Researcher: The target is a rhodanese-like domain-containing protein from Winogradskyella: MGLLDILFGKKTNSIETYLDNDAIVLDVRTQKEFDAFHFENVVHIPISELKSRVNEVKQRNKPVIAHCKSGVRSARAVSILKANGIDAINGGGLPAMQNVLQ

The starting binder is a nanobody, numbered sequentially along its chain: QVQLVESGGGLVQAGGSLTLSCVASGRNLRRYTIGWFRQAPGKEREFVAAINWRFGRINYADSVKGRFTISRDDAKNTVYLQMNSLKPEETAVYYCAAVNVYIPPTREENYRYWGQGTQVTVSS

Predicted structure:
Amino acid sequence: MGLLDILFGKKTNSIETYLDNDAIVLDVRTQKEFDAFHFENVVHIPISELKSRVNEVKQRNKPVIAHCKSGVRSARAVSILKANGIDAINGGGLPAMQNVLQ
Amino acid sequence: QVQLVESGGGLVQAGGSLTLSCVASGRNLRRYTIGWFRQAPGKEREFVAAINWRFGRINYADSVKGRFTISRDDAKNTVYLQMNSLKPEETAVYYCAAVNVYIPPTREENYRYWGQGTQVTVSS
Repeated sequence: MGLLDILFGKKTNSIETYLDNDAIVLDVRTQKEFDAFHFENVVHIPISELKSRVNEVKQRNKPVIAHCKSGVRSARAVSILKANGIDAINGGGLPAMQNVLQ
Repeated sequence: QVQLVESGGGLVQAGGSLTLSCVASGRNLRRYTIGWFRQAPGKEREFVAAINWRFGRINYADSVKGRFTISRDDAKNTVYLQMNSLKPEETAVYYCAAVNVYIPPTREENYRYWGQGTQVTVSS
């Protein structure tokens, strides 16, 4: 968070900034939740598998927006990703993501 | 935020070919899937094809698969729909439209930005 965030970030959604910089969207919900509904073109790795599969995300060499149903699992996902050197933010739950992607 | 202008419509004989263009302008065009829809007189608007070049995804309606090709030219911010072996029932107004790459591209109600349309008339 620097001067550029102040000049632009007061009026700019952080999720939108990540989308503008070619971020991938990572859905960390269960397979059952994903099969019932999911956004197009997302990477899907359930939170329970993310630690062991984190290199699949790292090799994409892009910022990450993690999302889940309510935002709790995606907060954990962000912690795991950052611990592995991946630039990541919490995209929150389905309503937050739906609003940003409209 | 995104403006779309179609061109290339016209009159063509059955069995003929026509290429439509959709020029996009706006910020961060890579956020969007560009889709083509068509509306024949008295009919509902229907999905034809879409391209999501950011992730390499192309979709076609079953009725056009094998005859139509969607492509894009990044330098010109233009999406093309090459329509071969045209049939009289494909007479319609053709629209290009844009939707976020993370939203399903085949349902018209998902699309926020629309062009004004270009008429294609296929005569026998």

Modeller: All structures and binding effects here are inferred by computation, not observed.

Researcher: The first trial is Y102->M in the binder's CDR3. How does it stack up against the starting design, our template?

Modeller: Behind it in predicted binding. Y102 packs against the target's V25, N41, V42 and L101. Methionine keeps the backbone hydrogen bond with target E40 but loses N41 and V42, suggesting that a flexible chain covers this surface less well than a ring.

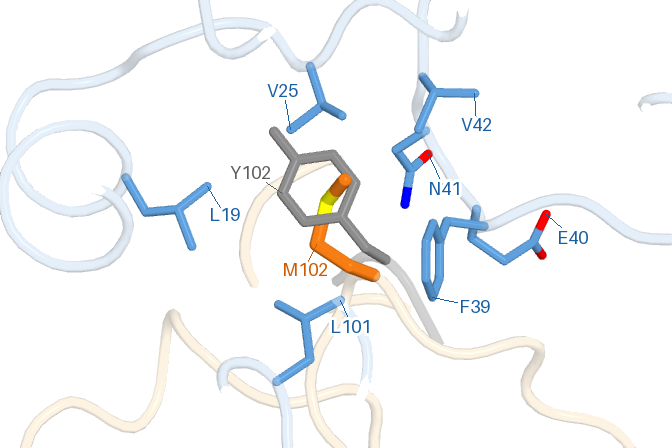
Y102->M near target V25, N41, V42 and L101, with the old side chain gray, the new one orange and target residues blue. The close-ups each come from a single predicted structure, whose polar contacts are dashed; a bond that most other predictions lack is treated as absent in the text.

Researcher: Does F55->Q, in CDR2, bring about stronger binding?

Modeller: No, predicted binding weakens. F55 rests against target N41, which glutamine only grazes. Although N41 is polar, it seems better served here by a flat aromatic face.

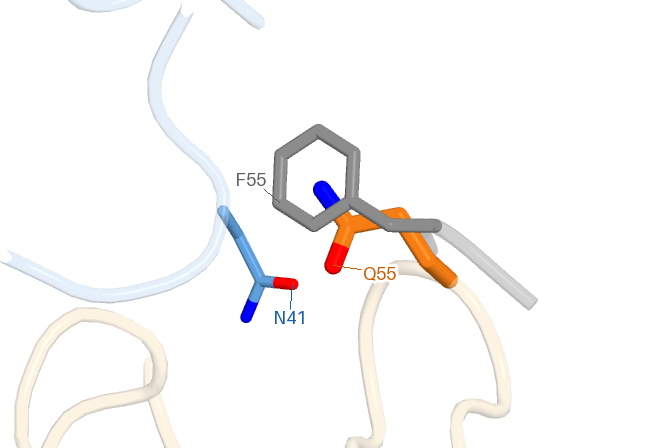
F55->Q beside target N41.

Researcher: If R31->K in CDR1 were the only difference, would binding remain the same?

Modeller: Yes, about the same in the prediction. R31 forms a salt bridge with target D20, while lysine makes no lasting contact. Perhaps its retained positive charge is enough. The template keeps arginine.

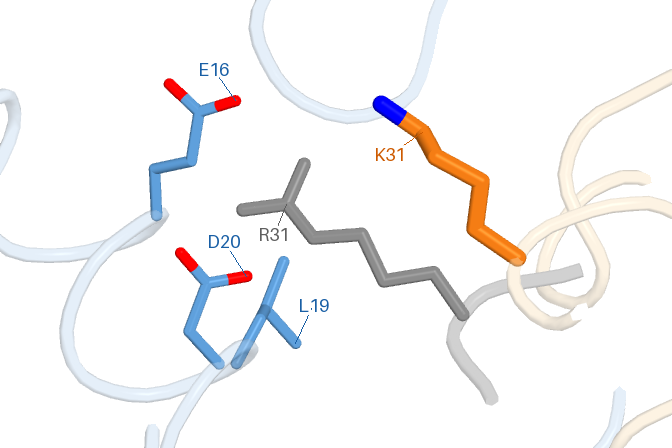
R31->K near target E16, L19 and D20.

Researcher: Does N100->D, in CDR3, leave binding intact?

Modeller: No, it severely impairs predicted binding. N100 packs against target L101, and with aspartate the complex cannot be placed reliably. The side chains are similar in shape, so the likely trouble is a negative charge beside a leucine on an already acidic surface.

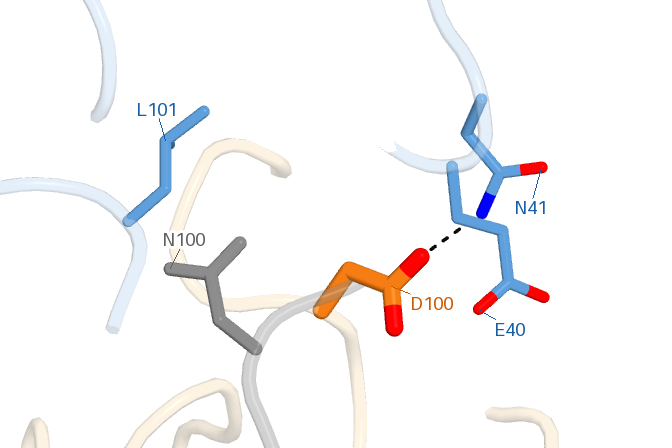
N100->D near target E40, N41 and L101.

Researcher: Does P104->R, also in CDR3, improve recognition of the target?

Modeller: Yes, predicted recognition improves, and R104 enters the template. Both proline and arginine pack against target E40, so the contacts don't explain the gain. No salt bridge appears, though positive charge near that glutamate may help.

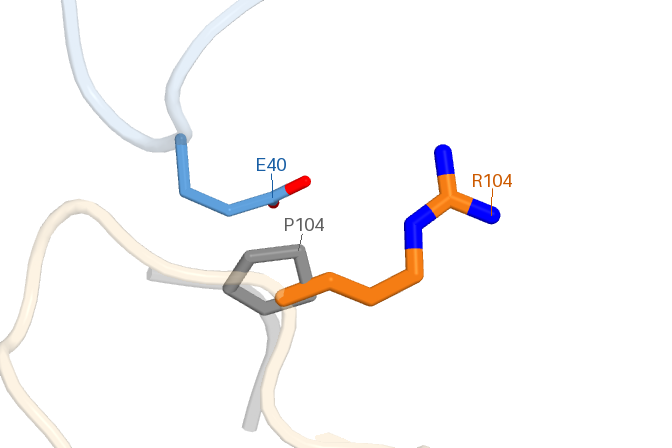
P104->R beside target E40.

Researcher: How does N100->S + Y102->H compare with the template?

Modeller: It is predicted to come out ahead, and both replacements are carried forward. S100 still packs on target L101 but lacks the asparagine's hydrogen bond to that backbone. H102 gives up packing on target L19 and V42, retains V25, N41 and L101, and adds hydrogen bonds to the backbone of E40 and N41. A compact, polar ring plausibly suits that loop, though neither replacement is isolated.

Elsewhere, binder R27 and N28 gain a salt bridge and a backbone contact with target D20, R31 meets target L19, and P105 leaves target E40.

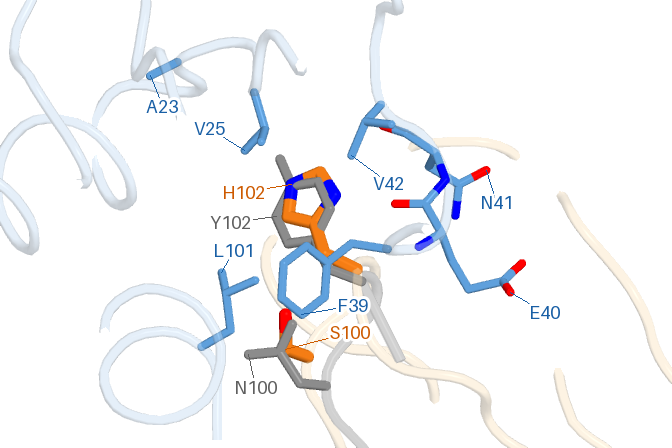
N100->S + Y102->H near target V25, E40, N41 and L101.

Researcher: Does F55->V + I103->V + R104->E strengthen binding?

Modeller: No, predicted binding weakens sharply. V55 hardly reaches target N41, and shortening CDR3's I103 loses target F39 while keeping L101. Position 104 only brushes target E40 either way, but now presents a like charge. Binder R27, R31 and R54 also lose contacts with target D20 or D22. Poorer packing and repulsion could both contribute.

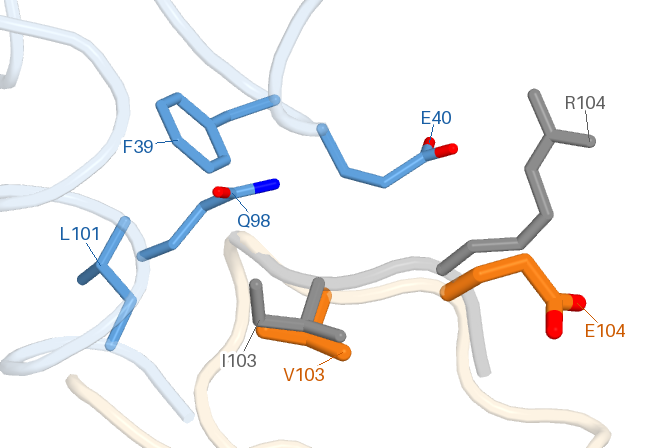
I103->V + R104->E near target F39, E40 and L101.

Researcher: With R54->N + V101->K + H102->K as the only differences, would binding stay the same?

Modeller: No, it is predicted to fall steeply, and no dependable binding geometry emerges. In the template, CDR2's R54 hydrogen-bonds to the backbone of target D22 and A23, V101's backbone bonds to target N41, and H102 sits against target V25 and L101. Asparagine may be too short, and lysine ill suited to partly nonpolar surroundings, but their effects can't be separated.

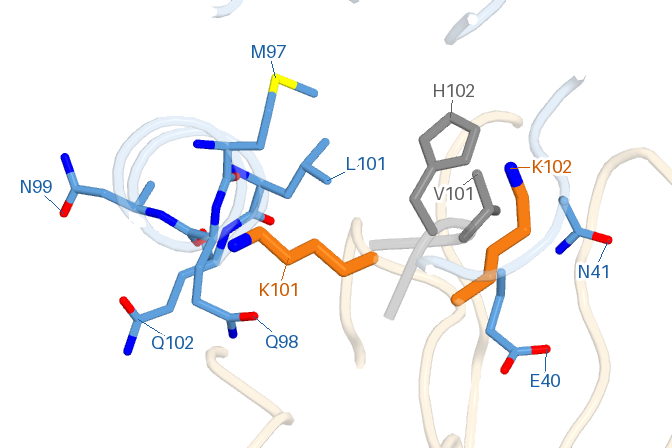
V101->K + H102->K laid onto the template's pose, near target E40, N41 and L101.

Researcher: Is binding left intact by R57->S, in CDR2?

Modeller: Yes, it is essentially untouched in the prediction. R57 began with a salt bridge to target E40 and a hydrogen bond to N41, but in this template it only skims them. Serine makes no persistent contact, so little seems lost. The template stays as it is.

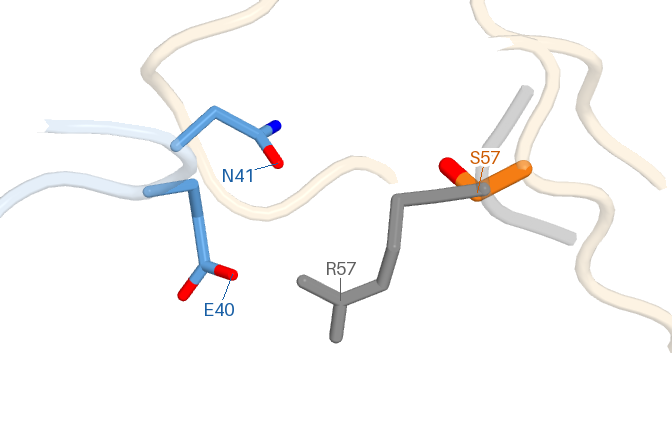
R57->S near target E40 and N41.

Researcher: Does R57->K + H102->Y + R112->V confer better recognition?

Modeller: No, predicted recognition worsens. K57 gains a salt bridge with target E40. Y102 reaches target L19 but loses the packing on N41 and histidine's extra hydrogen bonds. V112, in CDR3, drops a faint contact with target Q102. Binder S100 gains contacts with target L101 and Q102, while CDR1 loses several with target D20. The losses apparently outweigh the gains.

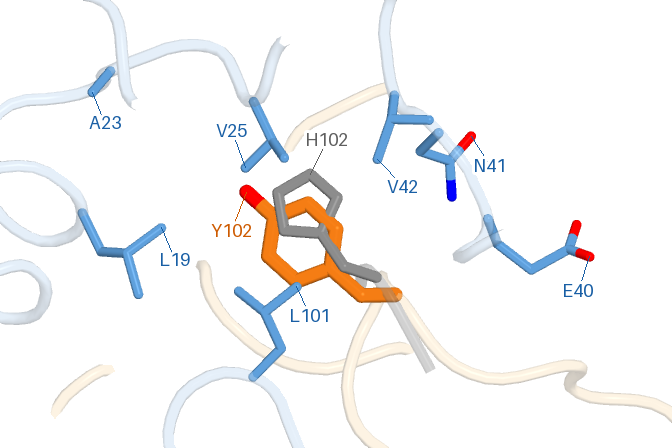
H102->Y near target L19, V25, E40, N41 and L101.

Researcher: Where does R54->Q + S100->N stand against the template?

Modeller: Behind it, by prediction. Q54 hydrogen-bonds to target D22, but loses arginine's packing there and its bonds to the D22 and A23 backbone. N100 packs on target L101 as serine does. Binder N28 shifts its bond on target D20, and R31 loses its salt bridge to target E16 and its packing on D20. Position 54 is the likelier cause, since its contacts change more.

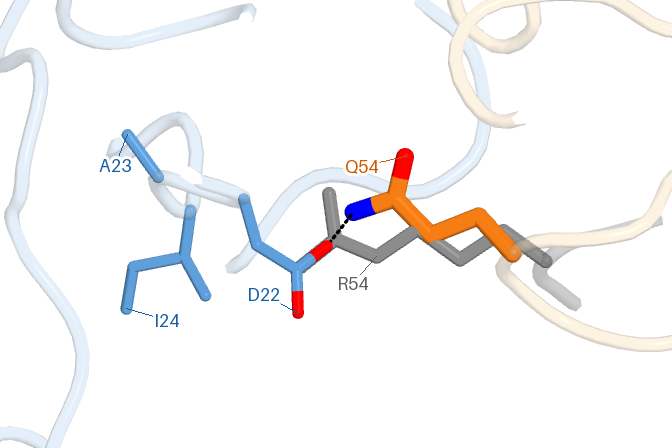
R54->Q near target D22 and A23.

Researcher: Does W53->M + G56->P + R57->S, all in CDR2, give stronger binding?

Modeller: Yes, stronger binding is predicted, and all three join the template. The contacts offer no explanation: positions 53 and 56 have no steady hold on the target before or after, and S57 sheds only faint contacts with target E40 and N41. R57->S alone is about neutral, so the other replacements probably matter. Proline might stiffen the loop carrying R54 and F55, but that is conjecture.

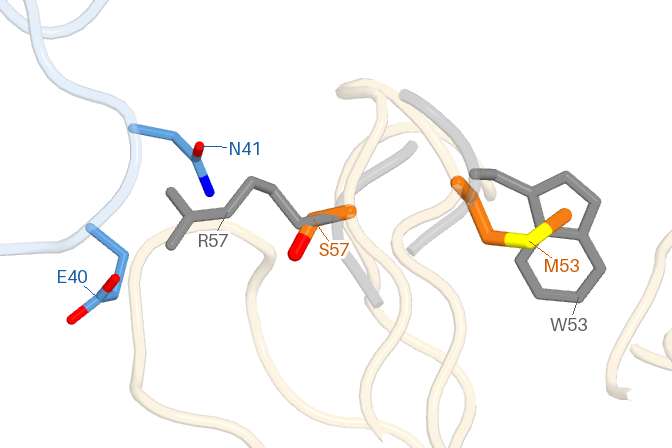
W53->M + R57->S with target E40 and N41.

Researcher: Would binding be unchanged if S100->Y + V101->I + I103->P were the only differences?

Modeller: No, it would drop greatly in the prediction, with no reliable placement on the target. In the template, these CDR3 residues contact target L101, N41 and F39. Tyrosine could crowd L101, isoleucine adds bulk, and proline could distort the backbone next to H102. None can be singled out.

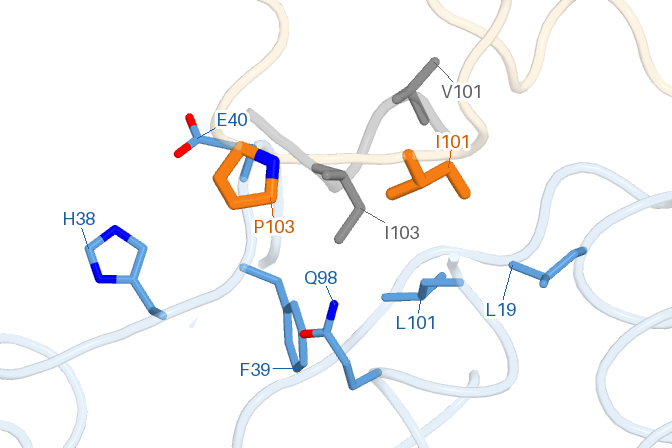
V101->I + I103->P laid onto the template's pose, near target F39, E40 and L101.

Researcher: Does binding survive R30->E, in CDR1?

Modeller: No, predicted binding is badly impaired, and the complex has no trustworthy arrangement. In the template, R30 forms a salt bridge with target D22. Glutamate presumably turns that attraction into repulsion, with target D20 also close by.

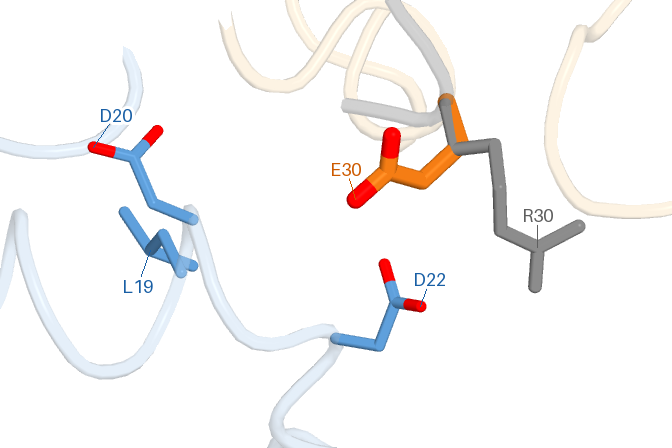
R30->E laid onto the template's pose, near target D20 and D22.

Researcher: Is recognition improved by N52->S + S57->R + S100->N?

Modeller: No, predicted recognition is about the same, so the template stands. In CDR2, S52 loses a slight contact with target N41, and R57 gains a salt bridge with target E40. N100 still packs on target L101. Binder N28 trades a hydrogen bond to target D22 for one to D20, and R31 loses its bridge to target E16. These changes may be small or may cancel.

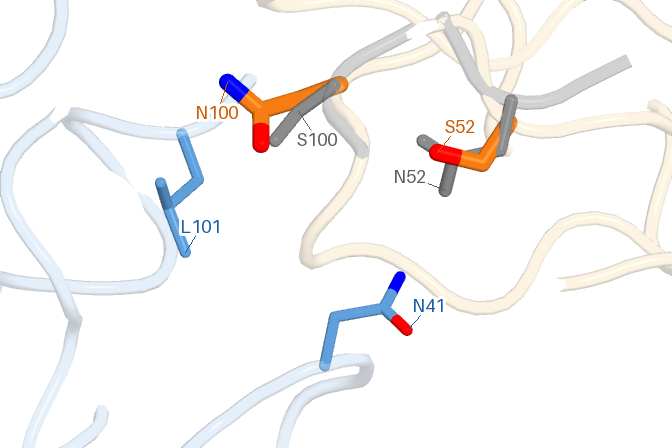
N52->S + S100->N near target N41 and L101.

Researcher: How does R54->Q + H102->Y + E108->A measure up?

Modeller: It falls far behind in predicted binding. Q54 scarcely reaches target D22 and A23. Y102 again picks up target L19 but loses N41 and histidine's extra hydrogen bonds. Position 108, in CDR3, has no stable contact either way. Binder S100 gains contacts with target L101 and Q102, while N28 and R31 have a net loss around target D20 and D22. Weakening the hold at both 54 and 102 is a plausible cause.

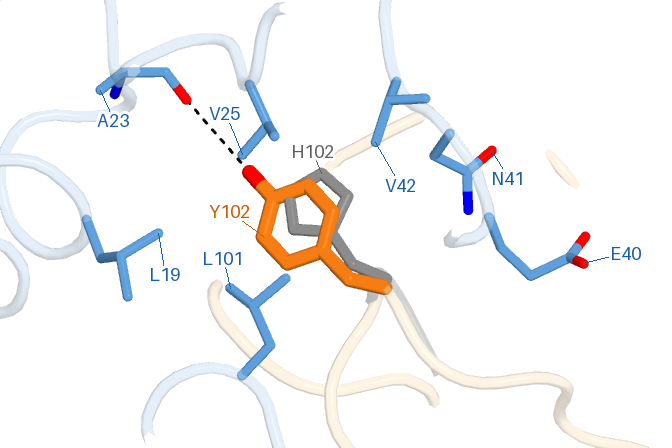
H102->Y near target L19, V25, N41 and L101.

Researcher: Which design is best overall?

Modeller: The one carrying W53->M + G56->P + R57->S + N100->S + Y102->H + P104->R. It is predicted to bind far better than the start, with a confidently modelled interface.

Its sequence is: QVQLVESGGGLVQAGGSLTLSCVASGRNLRRYTIGWFRQAPGKEREFVAAINMRFPSINYADSVKGRFTISRDDAKNTVYLQMNSLKPEETAVYYCAAVSVHIRPTREENYRYWGQGTQVTVSS

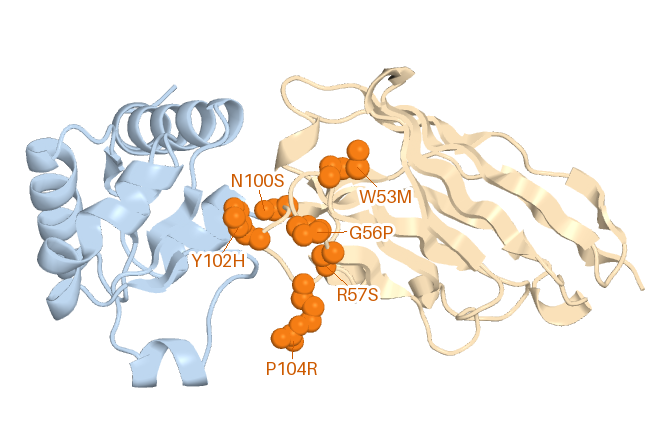
The whole final complex, with the target pale blue, the binder pale orange and side chains that differ from the start as orange spheres.

Researcher: What does this target want from a binder?

Modeller: The predictions favor positive charge facing the target's E16, D20 and D22, supplied by binder R27, R30 and R31, with N28 adding hydrogen bonds. Lysine is tolerated at 31. They also favor a long arginine at 54, reaching the backbone of target D22 and A23, and an aromatic ring at 55 against target N41.

In CDR3, they favor a small, neutral serine or asparagine at 100 beside target L101, with V101's backbone bonding to target N41. Position 102 appears to want a ring, preferably histidine, that packs on target V25 and L101 while bonding to the E40 and N41 backbone. Isoleucine at 103 covers target F39, and arginine beats proline at 104. A salt bridge from position 57 seems dispensable.

They argue against acidic residues at 30 and 100, glutamine at 55 and methionine at 102. Less certainly, because these come only in combinations, they disfavor shortening R54 or I103, a bulky residue at 100 and negative charge at 104.